# Substitutions in a minibinder against a Carboxydothermus rubrerythrin-domain protein

The target was the rubrerythrin diiron-binding domain-containing protein from Carboxydothermus.

Target sequence: MNLDKLVEMLDKALKDEKEAELFYTEVLKATNDYLVREAFVEARHDEREHIVKISDLYRDLTGKSPVITGVLPEKVTNIKEAVQKAIKGEEAAIRDYLEIINYSTLEKVDRVIYEIRNDEIVHLEKFQALYHTL

Starting binder sequence: MSERSSRSAALIVALMALVARRIRTGDGDDDDDIEEALEELATQGSPEDARRARKLREAYRRSR

Folding the sequences together gives this model.
């Protein structure tokens, strides 16, 4: 296991989590639909917690705080399309986190990333069900 | 916004989660709870929640 590569994977995950958090915020700004809002408020809360957890891992491995830059929110123009994009983003996150777990040989990294990945699976399930109501 | 029932809103949120898990896993352990919630929303839910429950029923039936 190459530590520099693991750190790079965590850095990418942080950027992806921040992008998702910003995107979910844009969805929340775009609608008053309580069912949509319930799913996205919960997911955004989890994404914020994931940023903290991954940043702690990054700091443990490097002795430095990560820098999350170059992330811009995706525009929301259609709620049904936004939910589709959220589904695709969650699917990608689930795959990317499995890749980190398979690459890492560090028990603490694997344990934390496994928990995060489980949250993403719940998000995917909720977004898929939500999509059917739209 | 309908004030028909906080129970209706809570029930549709729970139903959404149960159907999502059913679709993903194929696991039928929650089927009785799903069917009970669908029936209650269809007969007692707000018009909007009943409409959504019907759409969730369609997705649920396809996952069976």
């Amino acid at each position: 296991m190459n530590l520099d590569k693991l750190v790079e994977m965590l850095d990418k995950a942080l950027k992806d989590e921040k992008e998702a958090e910003l995107f979910y915020t844009e969805v929340l700004k775009a609608t008053n639909d309580y069912l949509v809002r319930e799913a996205f408020v919960e997911a955004r809360h989890d994404e914020r917690e994931h940023i903290v957890k991954i940043s702690d891992l990054y700091r443990d491995l490097t002795g430095k705080s990560p820098v999350i830059t170059g992330v811009l929110p995706e525009k929301v123009t259609n709620i049904k399309e936004a939910v589709q994009k959220a589904i695709k983003g969650e699917e990608a996150a689930i795959r990317d986190y499995l890749e980190i777990i398979n690459y890492s040989t560090l028990e603490k990294v694997d344990r934390v990333i496994y928990e995060i990945r489980n949250d993403e699976i719940v998000h995917l399930e909720k977004f898929q069900a939500l999509y059917h109501t739209l | 916004m309908s004030e028909r029932s906080s129970r209706s809103a809570a029930l549709i949120v729970a139903l959404m989660a149960l159907v999502a898990r059913r679709i993903r896993t194929g696991d039928g352990d929650d089927d009785d709870d799903i069917e009970e919630a669908l029936e209650e929303l269809a007969t007692q839910g707000s018009p909007e929640d009943a409409r959504r429950a019907r759409k969730l029923r369609e997705a649920y039936r396809r996952s069976r």

Every structure and every judgment of binding below came from computation, not from experiment.

## V13G, D49T, K55R

With V13G, D49T and K55R, the design was expected to be a weaker binder than the starting sequence, which remained the parent for further substitutions. V13 had rested against target E38, D49 had hydrogen-bonded to target Y34, and K55 had lain along target H132 and T133. The variant could not be placed reliably; glycine may have both removed packing and loosened helix 1.

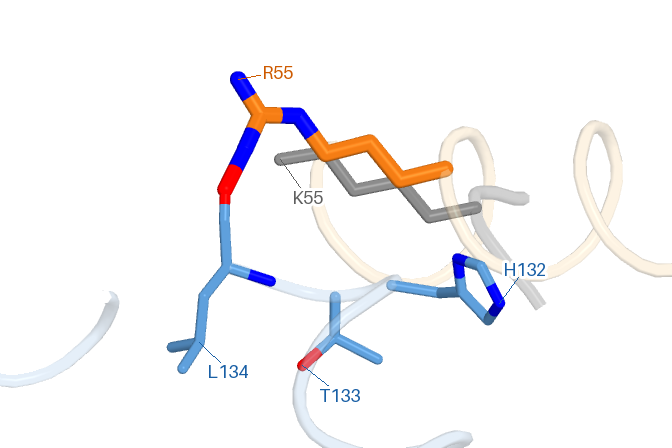
K55R near target H132, T133 and L134, with the old side chain gray, the new one orange and target residues blue. Here and below, any dashes link polar atoms that lie close in one sampled model; the text follows the consensus of the predictions, so the two can differ.

## I12L, I23R, A59L

Combining I12L, I23R and A59L gave what was expected to be a much stronger binder, and it became the parent. On helix 1, L12 kept isoleucine's contact with target L35 and also reached Y34. I23 had only grazed target H132, whereas R23 formed a salt bridge with target E125.

On helix 3, L59 covered target A129 as well as H132, which alanine had already touched. Binder M16 also gained contact with target K126. Charge pairing and fuller hydrophobic packing plausibly both helped, though no substitution was tested alone.

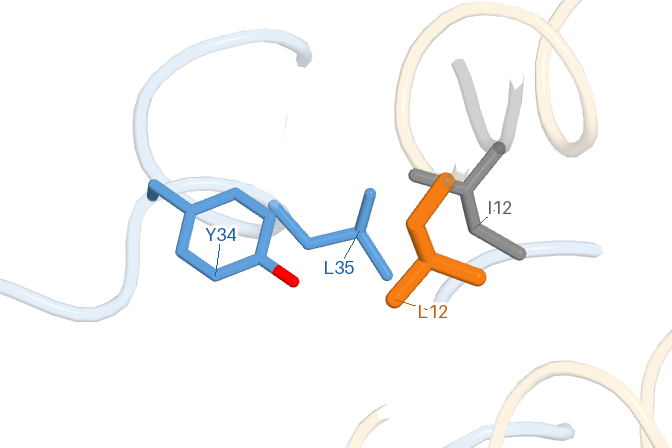
I12L beside target Y34 and L35.

## V13I, R24I, R52Y

The V13I, R24I and R52Y design was expected to bind far more weakly than the parent. No dependable binding arrangement emerged. In the parent, V13 sat against target Y34, L35 and E38, R24 stretched over target I121, V122 and E125, and R52 formed a salt bridge with target D33. Removing both arginines probably suited these acidic surroundings poorly.

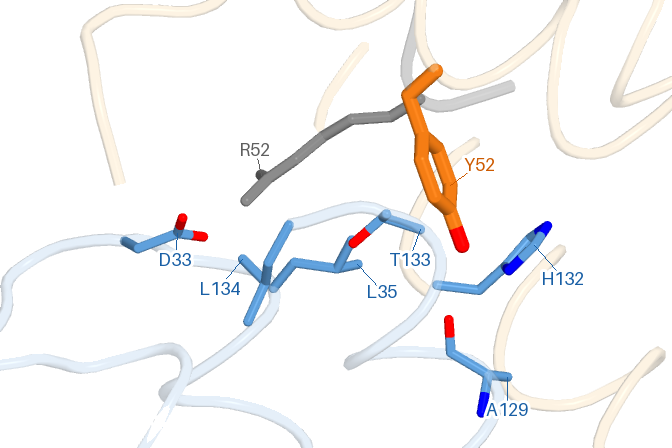
R52Y laid onto the parent's pose, near target D33, L35 and T133.

## L12E, D49N, L59K

A much weaker binder was predicted for L12E, D49N and L59K, and its position on the target was uncertain. Charged side chains replaced the leucines that had covered target Y34 and L35 on one side and A129 and H132 on the other. Burying those charges would likely be costly.

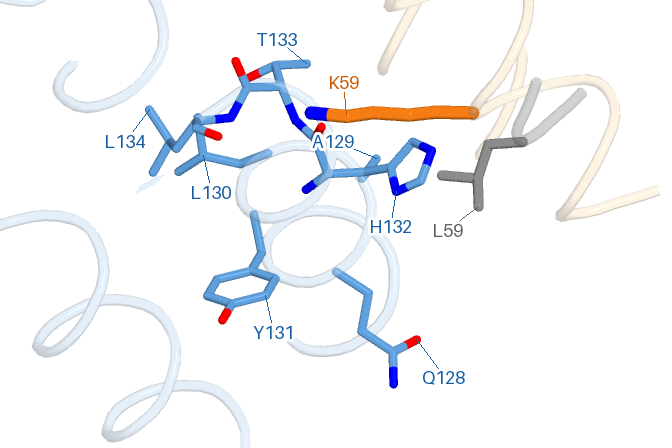
L59K laid onto the parent's pose, near target A129, H132 and T133.

## A9S, L12E, E58D

A9S, L12E and E58D were also expected to make a far weaker binder. The binder sat differently, and none of the new residues held a lasting target contact. More polar residues at 9 and 12 probably disfavored packing around target Y34, while aspartate may have been too short to keep E58's hydrogen bond to target H132.

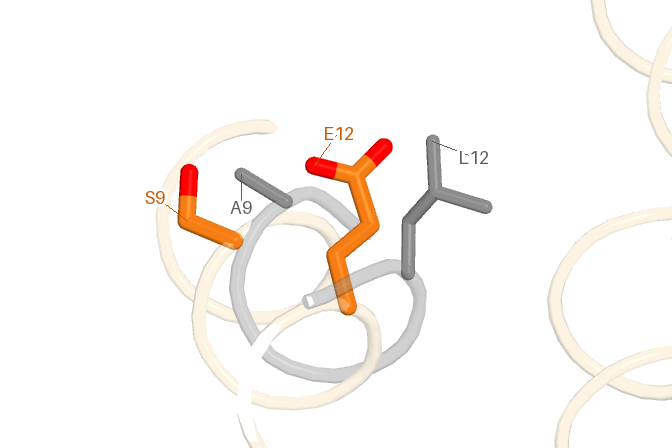
L12E and A9S, with the parent laid onto the new pose and no target residue near enough to draw.

## A20F, R23Q, L59F

Predicted binding fell sharply with A20F, R23Q and L59F. F20 spread across target E125, Q128, A129 and H132, but Q23 lost the salt bridge to E125, which binder R24 took up while leaving target I121 and V122. Binder F59 and L56 no longer met target A129. The aromatic rings may have disturbed the close fit of both helices.

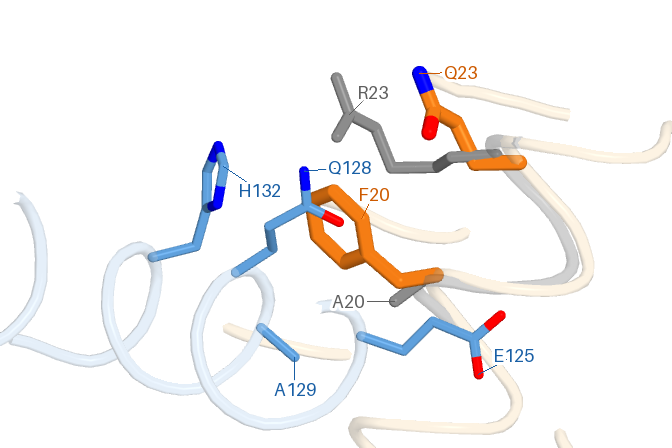
A20F and R23Q near target E125, Q128, A129 and H132, with the parent laid onto the new pose.

## A20V, R23L, R52A

The design carrying A20V, R23L and R52A was expected to be a much weaker binder. It yielded no trustworthy model of the complex. Leucine and alanine could not replace the arginines' salt bridges to target E125 and D33, a likely cost, and valine added bulk where A20 had met target E125 and K126.

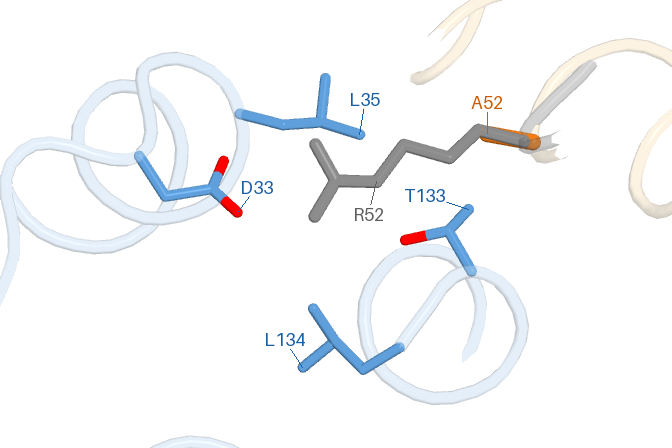
R52A laid onto the parent's pose, near target D33, L35 and T133.

## A20R, K55L, L59H

A20R, K55L and L59H left the design far weaker in predicted binding, with no reliable placement. Arginine at 20 may have been crowded or repelled by target K126, despite the neighboring E125. The other substitutions altered side chains that had lain against target H132, so the cause stayed unresolved.

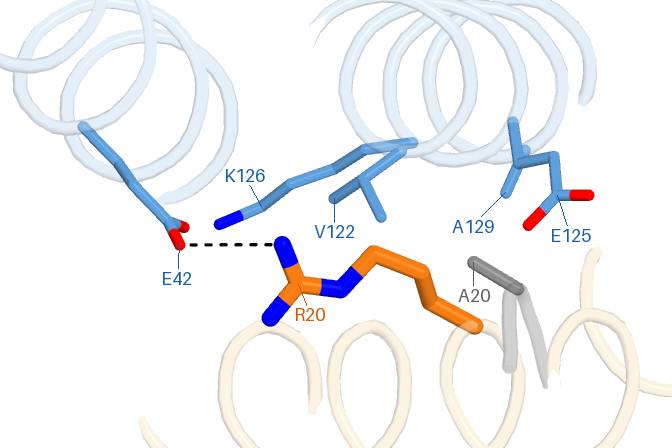
A20R near target E42, E125 and K126.

## A9I, R51Y, L59Q

With A9I, R51Y and L59Q, a much weaker binder was expected. I9 still touched target Y34, but Y51 gave up arginine's hydrogen bond to the backbone of target T133. Q59 stayed against target A129 and H132 and added a hydrogen bond to the A129 backbone. These modest changes did not readily explain so large a drop.

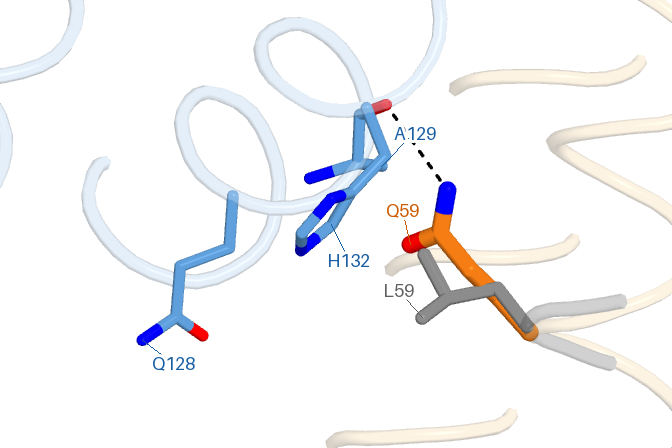
L59Q beside target Q128, A129 and H132.

## R24K, K55A, L59Y

R24K, K55A and L59Y were predicted to weaken binding greatly. K24 traded contact with target E125 for N118, and A55 scarcely reached target H132 and T133. Y59 added target Q128, but binder L56 lost target A129 and T133, suggesting that helix 3 sat less snugly.

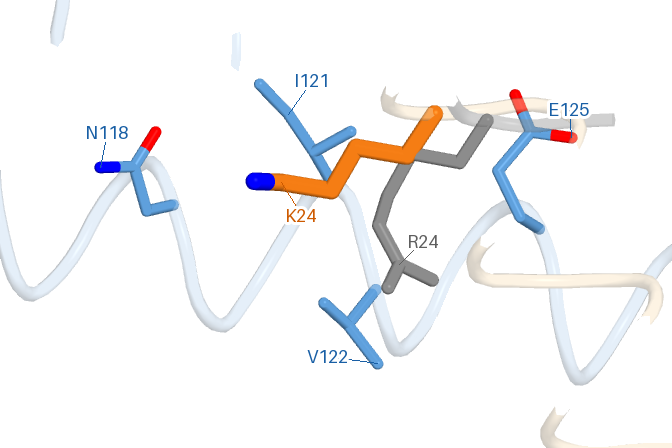
R24K near target N118, I121, V122 and E125.

## L12K, A20G, R62M

The L12K, A20G and R62M design was expected to be a far weaker binder. Its binding mode was unresolved. Lysine brought a charge to the hydrophobic patch at target Y34 and L35, and glycine removed the methyl group facing target E125 and K126. Either seemed a likelier cause than replacing R62, which had only brushed target H132.

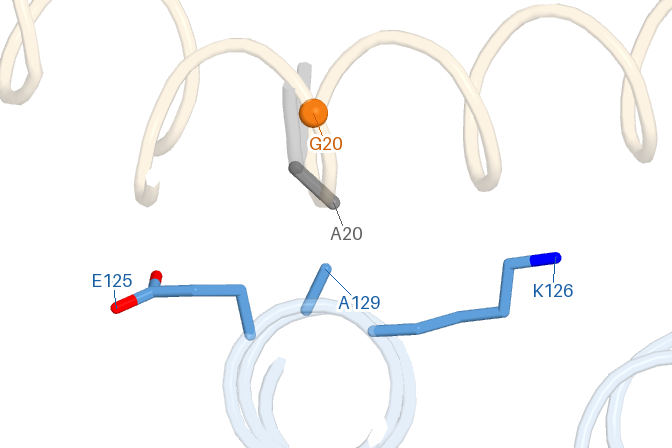
A20G laid onto the parent's pose, near target E125, K126 and A129.

## L12A, V13F, Y60W

Much weaker binding was expected from L12A, V13F and Y60W, and no convincing complex was modelled. Shrinking L12 while enlarging V13 may have left a gap beside a clash at target Y34 and L35. Binder Y60 had made no consistent target contact.

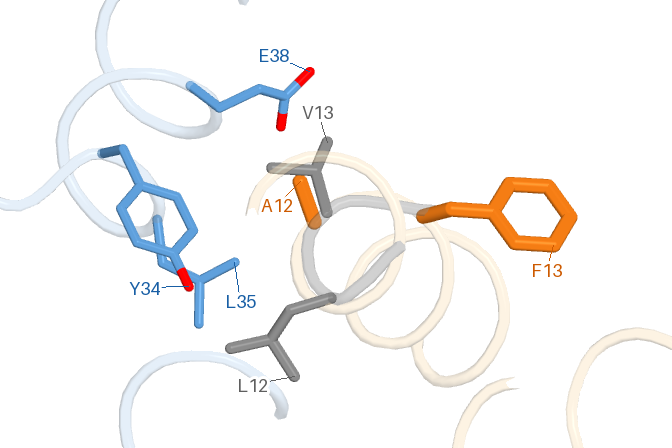
V13F and L12A laid onto the parent's pose, near target Y34, L35 and E38.

## A9F, V13F, M16L

A9F, V13F and M16L produced another design expected to be a much weaker binder. It could not be positioned with confidence. The phenylalanines may have overcrowded the area around target Y34, and branched leucine may have lacked the flexible reach of M16 across target L35, K126 and L130.

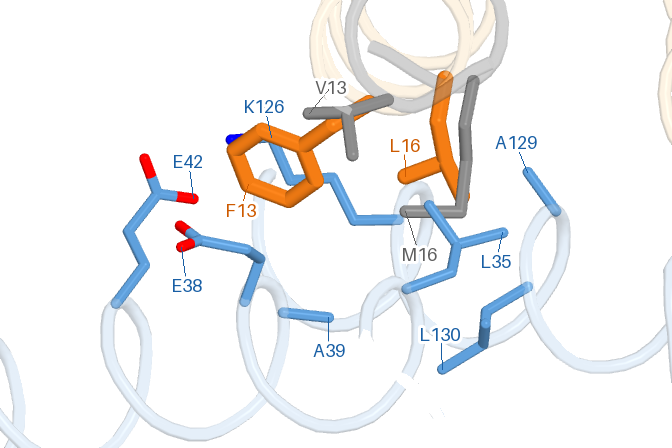
M16L and V13F near target L35, E38, K126 and L130.

## R23H, R52N, L59V

For R23H, R52N and L59V, the prediction was a far weaker binder. H23 hydrogen-bonded to target H132 instead of pairing with E125, and N52 kept target L35 but lost T133 and the D33 salt bridge. V59 retained leucine's partners, while binder D49 lost its hydrogen bond to target Y34. A new salt bridge from binder R24 to target E125 apparently did not compensate.

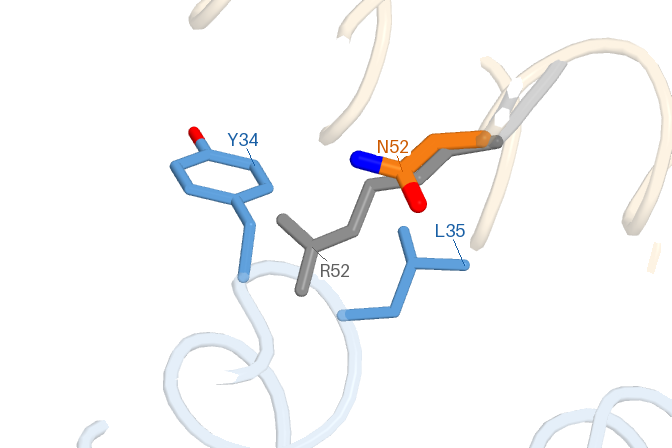
R52N near target Y34 and L35, with the parent laid onto the new pose.

## A17S, R62A, S63A

The A17S, R62A and S63A design was expected to be a stronger binder and became the parent. A17 had hardly reached target K126, whereas serine hydrogen-bonded to it with little added bulk. Neither A62 nor A63 held a target contact, though alanine may have steadied the end of helix 3. The new bond was a plausible but unisolated source of the gain.

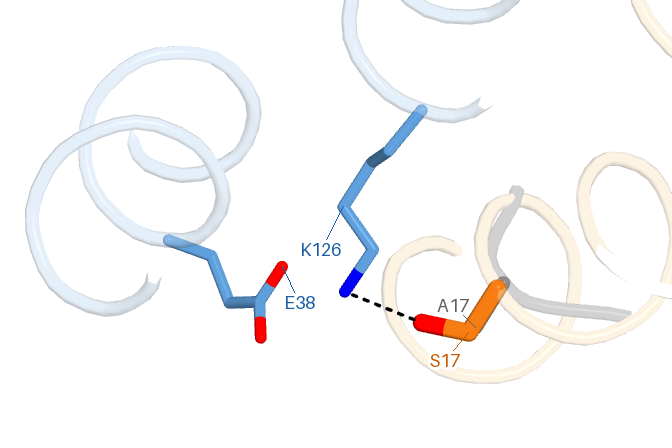
A17S near target E38 and K126.

## A9L, A10E, A50I

A9L, A10E and A50I were expected to give a weaker binder than the new parent and were not kept. L9 still met target Y34, while E10 and I50 stayed off the interface. Binder L12 and D49 both lost their contacts with Y34, so the larger residue at 9 may have displaced its neighbors.

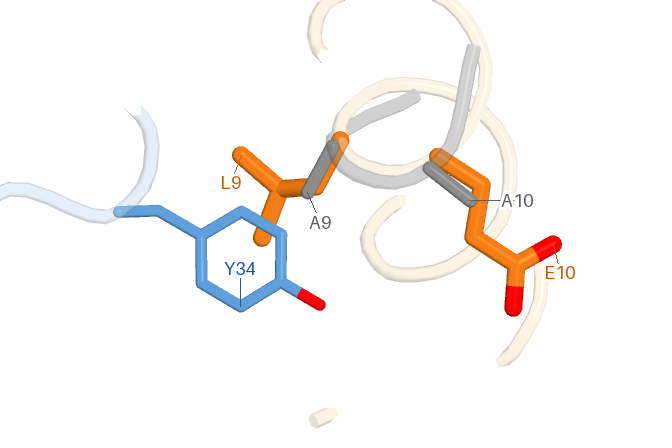
A9L and A10E near target Y34.

## I12L, A17S, I23R, A59L, R62A and S63A together

The best design overall carried these six substitutions and was expected to be a much stronger binder than the start, with a confidently modelled interface.

Final binder sequence: MSERSSRSAALLVALMSLVARRRRTGDGDDDDDIEEALEELATQGSPEDARRARKLRELYRAAR

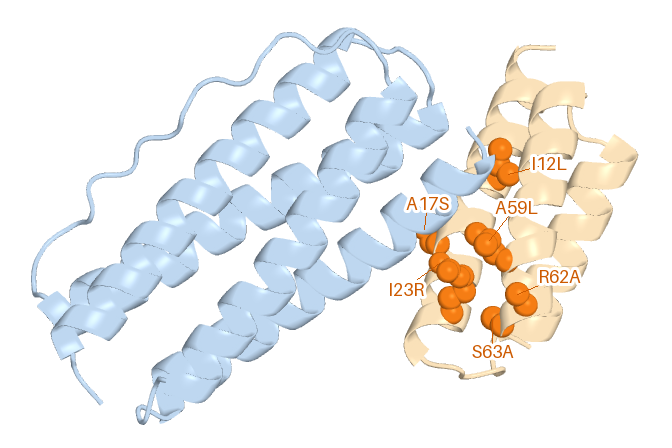
The final complex, with the target pale blue, the binder pale orange and side chains that differ from the start as orange spheres.

On helix 1, the predictions favored nonpolar side chains around target Y34 and L35: small A9 and V13, leucine at 12 and flexible M16. Farther along, they favored a small hydrogen-bonding S17 for target K126, a compact A20, and arginines at 23 and 24 to pair with target E125 and cover I121 and V122.

On helix 3, they favored R52 opposite target D33, with K55, L56 and L59 lying over target A129, H132 and T133. Polar D49, R51 and E58 supplied hydrogen bonds to target Y34, T133 and H132, respectively.

Because substitutions came in groups, the warnings were tentative: the predictions argued against charge at binder position 12, added bulk at 9, 13 or 20, glycine in helix 1, and replacing R23, R52 or L59.